# Mutating an antibody Fv against a clostridial FeoA domain

The binder covers a surface of a FeoA domain protein from Clostridium where helices lie beside strands and their connecting loops, mixing hydrophobic and charged side chains.

Target sequence: MECRGFGRRKRGNRGNRFKGMPLNLATRGTRVRIECIMGNENIVIRLKEMGLINGKIISIAKNDVGSLILGLDDSRIILARGMASKILVSEI

Starting Fv: VH: EVQLVESGPALVKPTQTLTLTCSFSGFSLSTSGVRVSWIRQPPGKALEWLALIGVYDGKDYITYSSSLKTRLTISKDTSKSQVVLTMTNMDPVDTATYYCARTLEDELFPTWKFDLWGRGTLVTVSS VL: QPVLTQPPSASGTPGQRVTISCSGSSSKINLNFLSWYQQVPGTAPKLLIYGANRRPSGVPDRFSGSKSATSASLAISGLQSEDEADYYCAAITTDETLSQVFGGGTKLTVL

A model of the two together, with the target as the first chain:
């Protein structure tokens, strides 16, 4: 799994190079797009089995203390905060 | 030894407040992903989860059953390794065995599992 | 309020394979995080399966779990007389409370 360029900022390229933030920082009530997933092969496979793949649009139903609740298509997914920190997203 | 023990009154009159204490050993609520839950079971009936307490990111993390939320208060005393549940306005339908259980949450996936249970304490609510 | 539905009873003879189902709405229940508990009458429940299909240490491999989009199953192969018990599924709600819901329980009788 590769997240090259995400979350990284260079002098003079800040606005053009910032493509996402960790999912655990996303605001409740917003929609975000999954840009990439940081982690080993097993983590990526597990997230893909839940429908969390690059390009997927998800909504943030809960993001306060503890696990996040995400809206995905017609269903909801619960994601631990540690795992959410490995998913880079951009606000839509 | 890792264990939990419930204590409290065996008999409560209708309208009274029930206070239950879960005394545990061999683990800490300060450990990431470790929680304590209260679950009850009326005689011959299904299990019902009541409340959960733990610590998340340095802050108390508390959740309540939505149907009983207004009657429940859960708290902890970390120095005594105790969790306390208070339930107000008891009614005969609240007669049940009350369990406390360790609840574990995986840091990657919320797999909330009750991996260790106390023996339970029967609370009878009778006029 | 979200509900997990189990058959009220199941039965089998020693050596057979028995399955117990647990169903609920995918919009209100997260089956990826479903657990199963065994309760011998008069005792506290014991964890059998978590994360839909994972066994904790000490649970025999003749107990297994599976799920689909809307339901989960506990399978007991090589049924033994000590397997006679009540079995409960449990899952986390997807509302903001992240509360736990238990199924109504299944009484397994070993004939």
């Amino acid at each position: 799994m590769e997240c090259r360029g995400f979350g990284r900022r260079k002098r003079g390229n800040r606005g053009n190079r910032f493509k996402g933030m960790p999912l655990n920082l996303a605001t409740r009530g917003t929609r975000v797009r999954i840009e990439c997933i940081m982690g080993n092969e097993n983590i990526v496979i597990r997230l893909k089995e839940m429908g969390l793949i690059n390009g997927k649009i998800i909504s943030i139903a809960k993001n306060d203390v503890g696990s996040l609740i995400l809206g995905l298509d017609d269903s909801r997914i619960i994601l631990a905060r540690g795992m959410a920190s490995k998913i880079l997203v951009s606000e839509i | 030894e890792v264990q939990l023990v419930e204590s409290g009154p065996a008999l409560v009159k209708p309208t009274q407040t029930l206070t239950l204490t879960c005394s545990f050993s061999g683990f800490s609520l300060s450990t990431s992903g470790v929680r304590v839950s209260w679950i009850r079971q009326p005689p011959g009936k299904a299990l019902e989860w009541l409340a959960l307490i733990g610590v998340y990111d340095g802050k108390d993390y508390i959740t309540y059953s939505s149907s009983l939320k207004t009657r429940l208060t859960i708290s902890k005393d970390t120095s005594k390794s105790q969790v306390v549940l208070t339930m107000t306005n008891m009614d005969p339908v609240d007669t049940a065995t009350y369990y406390c259980a360790r609840t574990l949450e995986d840091e990657l996936f919320p797999t909330w599992k009750f991996d260790l249970w106390g023996r339970g304490t029967l609370v009878t609510v009778s006029s | 309020q979200p509900v997990l539905t189990q058959p009220p009873s199941a039965s089998g003879t020693p050596g057979q394979r028995v399955t117990i189902s647990c169903s609920g709405s995918s919009s209100k229940i997260n089956l990826n995080f479903l657990s199963w508990y065994q309760q011998v009458p008069g005792t506290a429940p014991k964890l059998l399966i978590y994360g839909a299909n994972r066994r904790p240490s000490g649970v025999p491999d003749r107990f297994s779990g599976s799920k689909s989009a809307t339901s989960a199953s506990l399978a007991i192969s090589g049924l033994q007389s000590e397997d006679e018990a009540d079995y409960y599924c449990a899952a986390i709600t997807t509302d903001e409370t992240l509360s736990q819901v238990f199924g109504g329980g299944t009484k397994l009788t070993v004939l």

All structures and outcomes here come from computation, not measurement. Numbering runs sequentially along each chain. Binder residues are labelled VH or VL; all others belong to the target.

## VH Y56I and L108K, VL I92R/L98F

The predicted effect of these mutations on binding is negative. In the starting design, VH Tyr56 rests against Val65, Gly66 and Arg81, VH Leu108 against Met83, and VL Ile92 and Leu98 against Ile78. Adding charge and reshaping these contacts may disrupt packing, but no reliable pose shows how. The starting design stays.

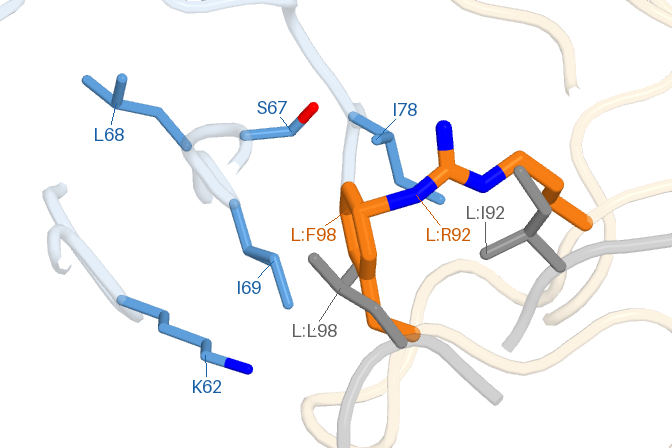
VL L98F and I92R near target Lys62, Ile69 and Ile78, with old side chains gray, new ones orange and target residues blue. Only one of the repeated predictions is pictured each time, with dashes for its possible hydrogen bonds; only those that persist from model to model count as bonds in the text.

## VH T111Y, VL N30G/F33T

Modelled binding after these mutations is better than the starting design's, and all are kept. VL Phe33 lay against Met50, whereas the smaller, branched threonine meets Ile78. VL Gly30 only grazes the target, and VH Tyr111 makes no lasting contact. Elsewhere, VH Glu107 gains a backbone hydrogen bond with Gly82. Credit cannot go to any single mutation.

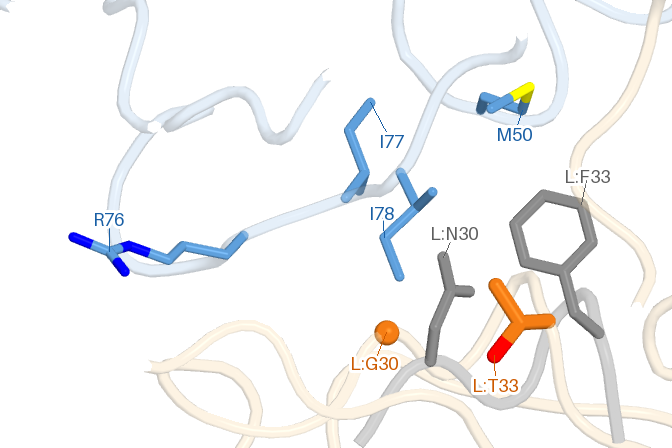
VL F33T and N30G near target Met50, Arg76 and Ile78.

## VH E105S/F109W, VL S27D

In terms of predicted binding, this candidate is a step back from the best design so far, and its placement is uncertain. VH Glu105 had hydrogen-bonded to Ser67, and VH Phe109 had pressed against Arg46 and Met83. Serine may be too short and tryptophan too bulky, while VL Asp27 adds charge near both Asp74 and Arg76.

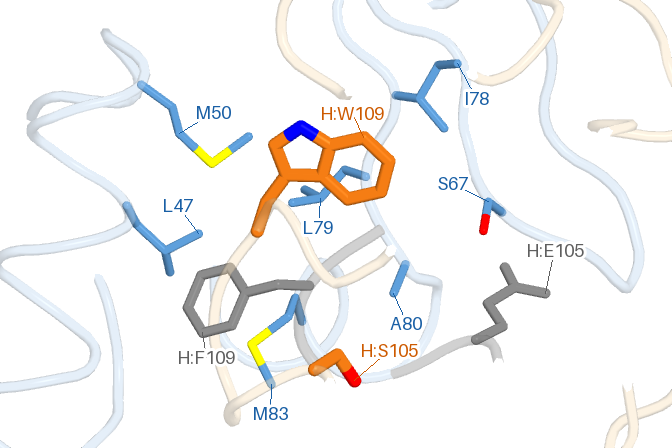
VH F109W and E105S near target Met50, Ser67 and Met83.

## VH E105D, VL T94I

Predicted engagement of the target wanes sharply, leaving no dependable pose. Aspartate keeps the charge of VH Glu105 but may not reach Ser67. VL Thr94 had nestled against Ile69, Arg76 and Ile78, hydrogen-bonding to Arg76 through the backbone, and isoleucine may crowd that spot.

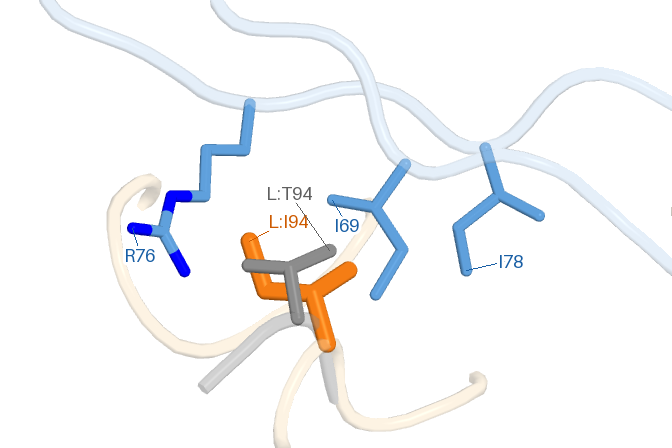
VL T94I near target Ile69, Arg76 and Ile78.

## VL S27G/A52N

Where these mutations are made, computed affinity climbs, and both are carried forward. VL Gly27 skims Asp74 and Arg76 as serine did, and VL position 52 has no stable contact either way. Elsewhere, VL Leu31 gains a backbone hydrogen bond with Arg76 and VH Pro110 meets Ala80, while contacts with Gly82 disappear. The benefit may come indirectly, through loop shape.

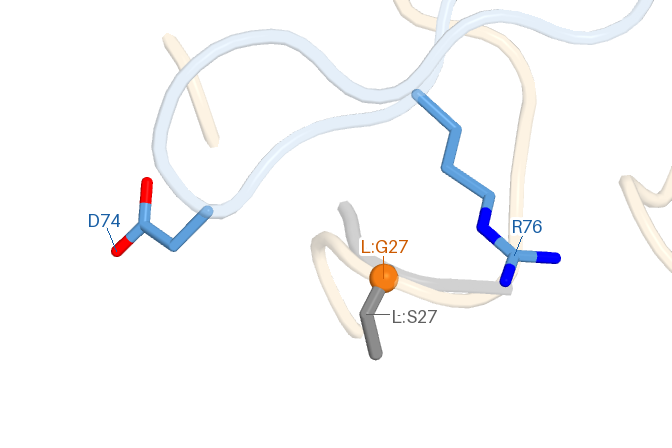
VL S27G near target Asp74 and Arg76.

## VL N32D/T33F/T94D

The computed verdict on this trio is strongly destabilizing for binding, with no trustworthy pose. VL Asn32 had touched Met50 and hydrogen-bonded to the backbone of Ile78; aspartate cannot donate such a bond. The other mutations put a ring and a charge where threonines lay against Ile78.

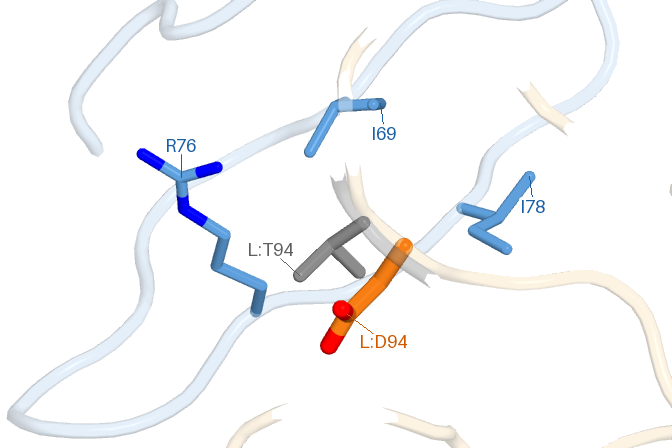
VL T94D near target Ile69, Arg76 and Ile78.

## VH D106Y/F109I, VL T33Q

The predicted effect on binding is strongly negative, and the candidate cannot be placed reliably. Tyrosine cannot keep the salt bridge from VH Asp106 to Arg46. Isoleucine may not cover what the VH Phe109 ring did: Arg46, Leu47, Met50, Leu79 and Met83. VL Gln33 also brings a longer polar side chain beside Ile78.

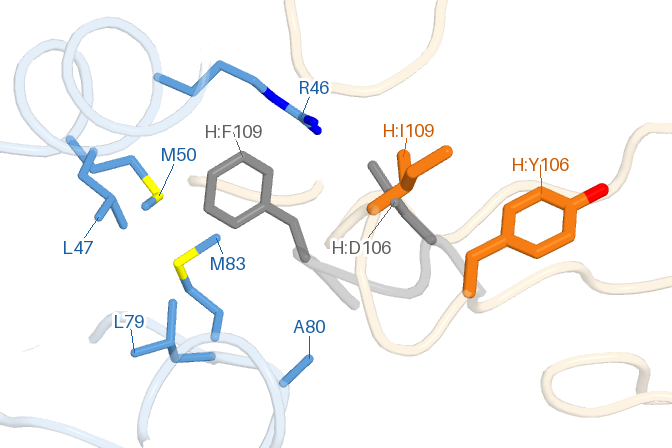
VH F109I and D106Y, laid onto the earlier design's pose, near target Arg46, Met50 and Met83.

## VH E105A/P110R, VL I92P/L98E

Modelled binding is far worse than that of the best design so far, with no convincing pose. Alanine removes the side chain that bonded to Ser67. VH Pro110, VL Ile92 and VL Leu98 had all touched Ile78, so two new charges and a backbone-constraining proline plausibly upset this hydrophobic cluster.

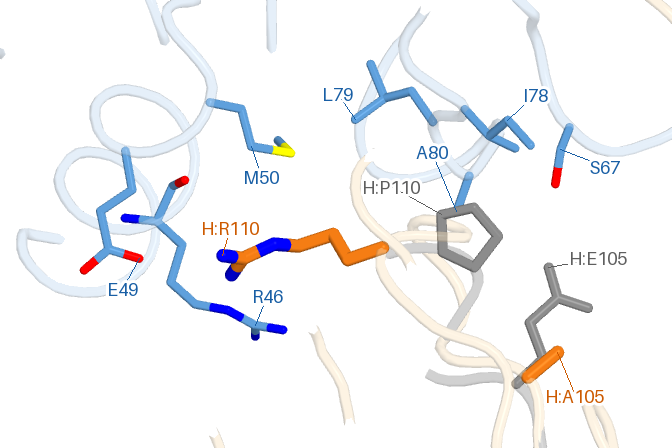
VH P110R and E105A, laid onto the earlier design's pose, near target Ser67, Ile78 and Ala80.

## VL L31I

In terms of predicted binding, L31I improves on the best design so far and is kept. Like leucine, isoleucine touches Ile77 and shares a backbone hydrogen bond with Arg76, but it also reaches Ser75. VL Thr94 loses its own bond to Arg76. This lone mutation earns the credit, perhaps because isoleucine's shape fits the strand more closely.

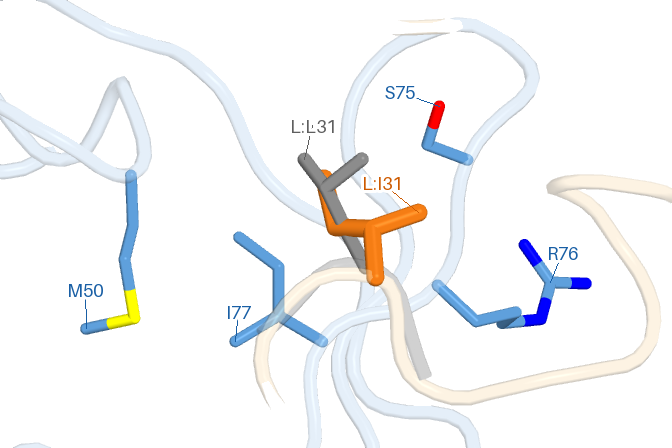
VL L31I near target Ser75, Arg76 and Ile77.

## VH T103V, VL K28N/L34F/I92R

Predicted engagement intensifies, and all four mutations are retained. VL Arg92 only brushes Ile78, where isoleucine sat firmly, and the other three positions make no consistent contact. Elsewhere, VH Leu108 gains a backbone hydrogen bond with Ala80, VH Phe109 meets Leu47, and VL Asn32 meets Ile77, suggesting indirect effects. I92R also appeared in the first candidate, so a losing combination does not condemn each member.

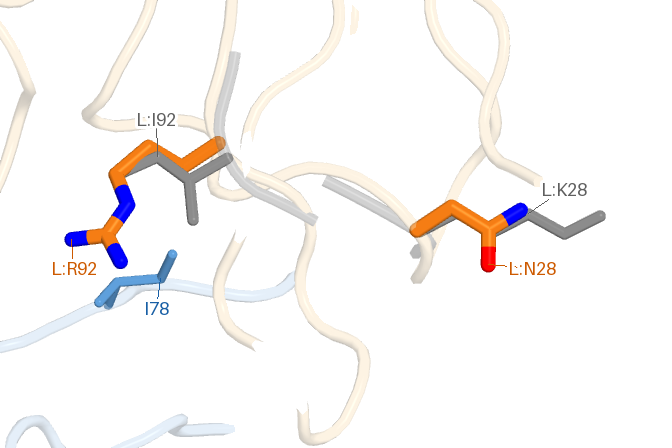
VL I92R and K28N, with target Ile78.

## VH F109Y, VL I31V/R54K/T94D

With these mutations, computed affinity slips and the pose moves. VH Tyr109 keeps Arg46 and Met83 but loses Leu47, Met50 and Leu79, perhaps because its hydroxyl suits that greasy patch poorly. VL Val31 no longer holds the strand, and VL Lys54 loses arginine's contact with Arg46. VL Asp94 gains a salt bridge with Arg76, which evidently does not compensate.

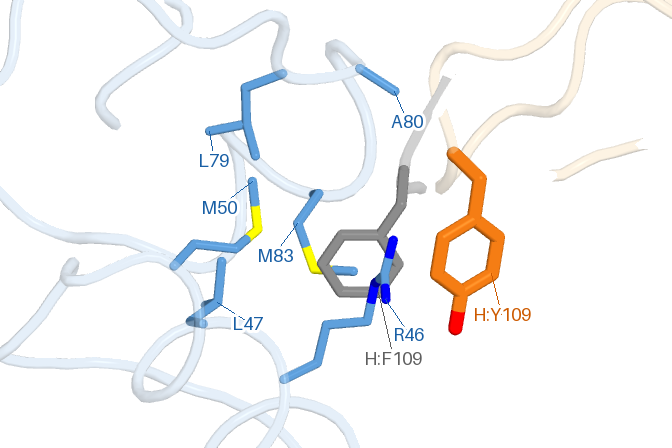
VH F109Y near target Leu47, Met50 and Leu79.

## VH L108F, VL S26K/G30E

The modelled verdict is destabilizing for binding, and the Fv shifts position. VH Phe108 reaches Gly82 and Lys86 as well as Met83, but loses the backbone bond with Ala80. VL Lys26 gives up serine's hydrogen bond to the Asp74 backbone. VL Glu30 adds contacts with Ile77 and Ile78, yet VH Phe109 leaves Leu47 and VH Pro110 leaves Leu79 and Ala80, apparently a poor trade.

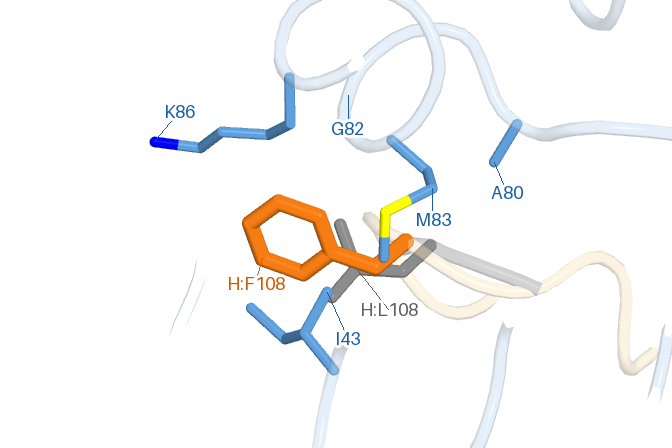
VH L108F near target Gly82, Met83 and Lys86.

## VH E107Y/F109P, VL I31T/T94V

The predicted effect on binding is severely negative, and no pose is credible. Proline removes the broad ring of VH Phe109, while VL Thr31 is smaller and more polar than the isoleucine against Ile77. VL Val94 drops a hydroxyl, and VH Tyr107 adds bulk near Ala80. Their separate effects are unknown.

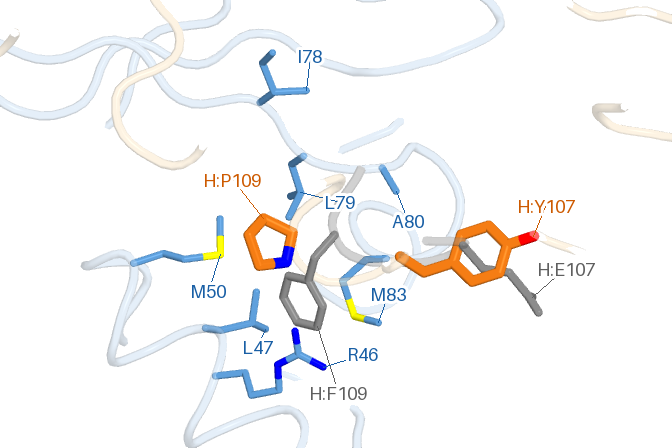
VH F109P and E107Y near target Met50, Ala80 and Met83.

## VL G27L/G30N

Computed binding after this pair is far worse than that of the best design so far. VL Leu27 still only skims Asp74 and Arg76, while VL Asn30 settles against Ile77 and Ile78. Meanwhile VH Leu108, Phe109 and Pro110 lose Ala80, Leu47 and Leu79 respectively. Filling the space left by the glycines may unseat this VH loop.

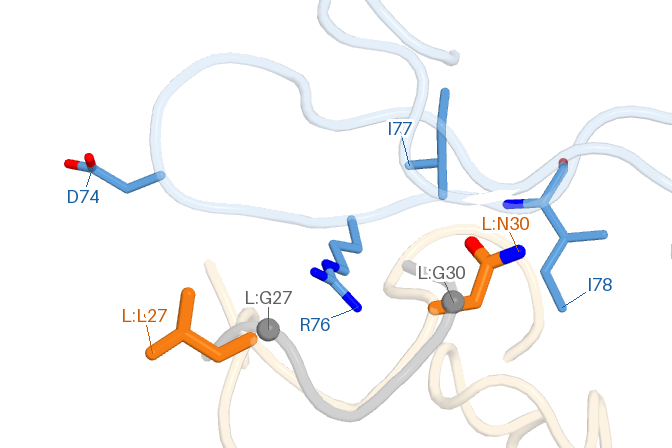
VL G30N and G27L near target Asp74, Ile77 and Ile78.

## VH Y111R, VL G30M/I31E/L98T

In terms of predicted binding, this is a large step backward, with the pose unresolved. VH Tyr111 by now hydrogen-bonds to Arg46, which arginine would likely repel. VL Met30 adds bulk, VL Glu31 puts charge beside Ile77, and VL Thr98 shortens a side chain that lay against Lys62, Ile69 and Ile78.

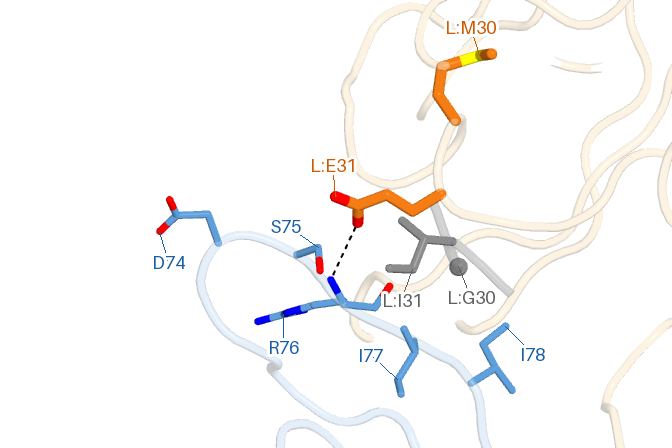
VL I31E and G30M near target Arg76, Ile77 and Ile78.

## What this target wants

The best design overall carries VH T103V/T111Y and VL S27G/K28N/N30G/L31I/F33T/L34F/A52N/I92R. It is predicted to bind far better than the start, with moderate confidence in its interface.

Final Fv: VH: EVQLVESGPALVKPTQTLTLTCSFSGFSLSTSGVRVSWIRQPPGKALEWLALIGVYDGKDYITYSSSLKTRLTISKDTSKSQVVLTMTNMDPVDTATYYCARVLEDELFPYWKFDLWGRGTLVTVSS VL: QPVLTQPPSASGTPGQRVTISCSGSSGNIGINTFSWYQQVPGTAPKLLIYGNNRRPSGVPDRFSGSKSATSASLAISGLQSEDEADYYCAARTTDETLSQVFGGGTKLTVL

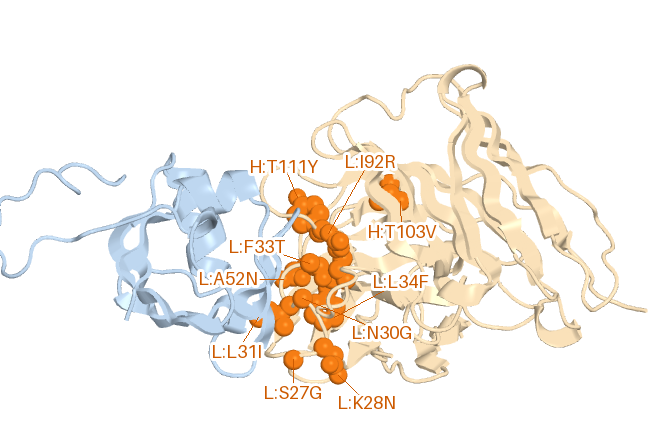
The final complex, with the target pale blue, the binder pale orange and side chains that differ from the start as orange spheres.

The predictions favor hydrophobic cover of two patches. VH Phe109 spans Leu47, Met50, Leu79 and Met83, flanked by VH Leu108 and Pro110. Along the strands, VL Ile31 meets Ile77, while compact VL Thr94 and hydrophobic VL Leu98 cover Ile69 and Ile78. Hydrogen bonds complete the fit: VL Ser26, Ile31 and Asn32 to the strand and its adjoining backbone, and VH Tyr111 to Arg46.

The predictions disfavor replacing VH Phe109, shortening VH Glu105, enlarging the glycines at VL 27 and 30, or putting charge at VL 31, 94 or 98. Only VL L31I is tested alone, so the other preferences are inferences from combinations.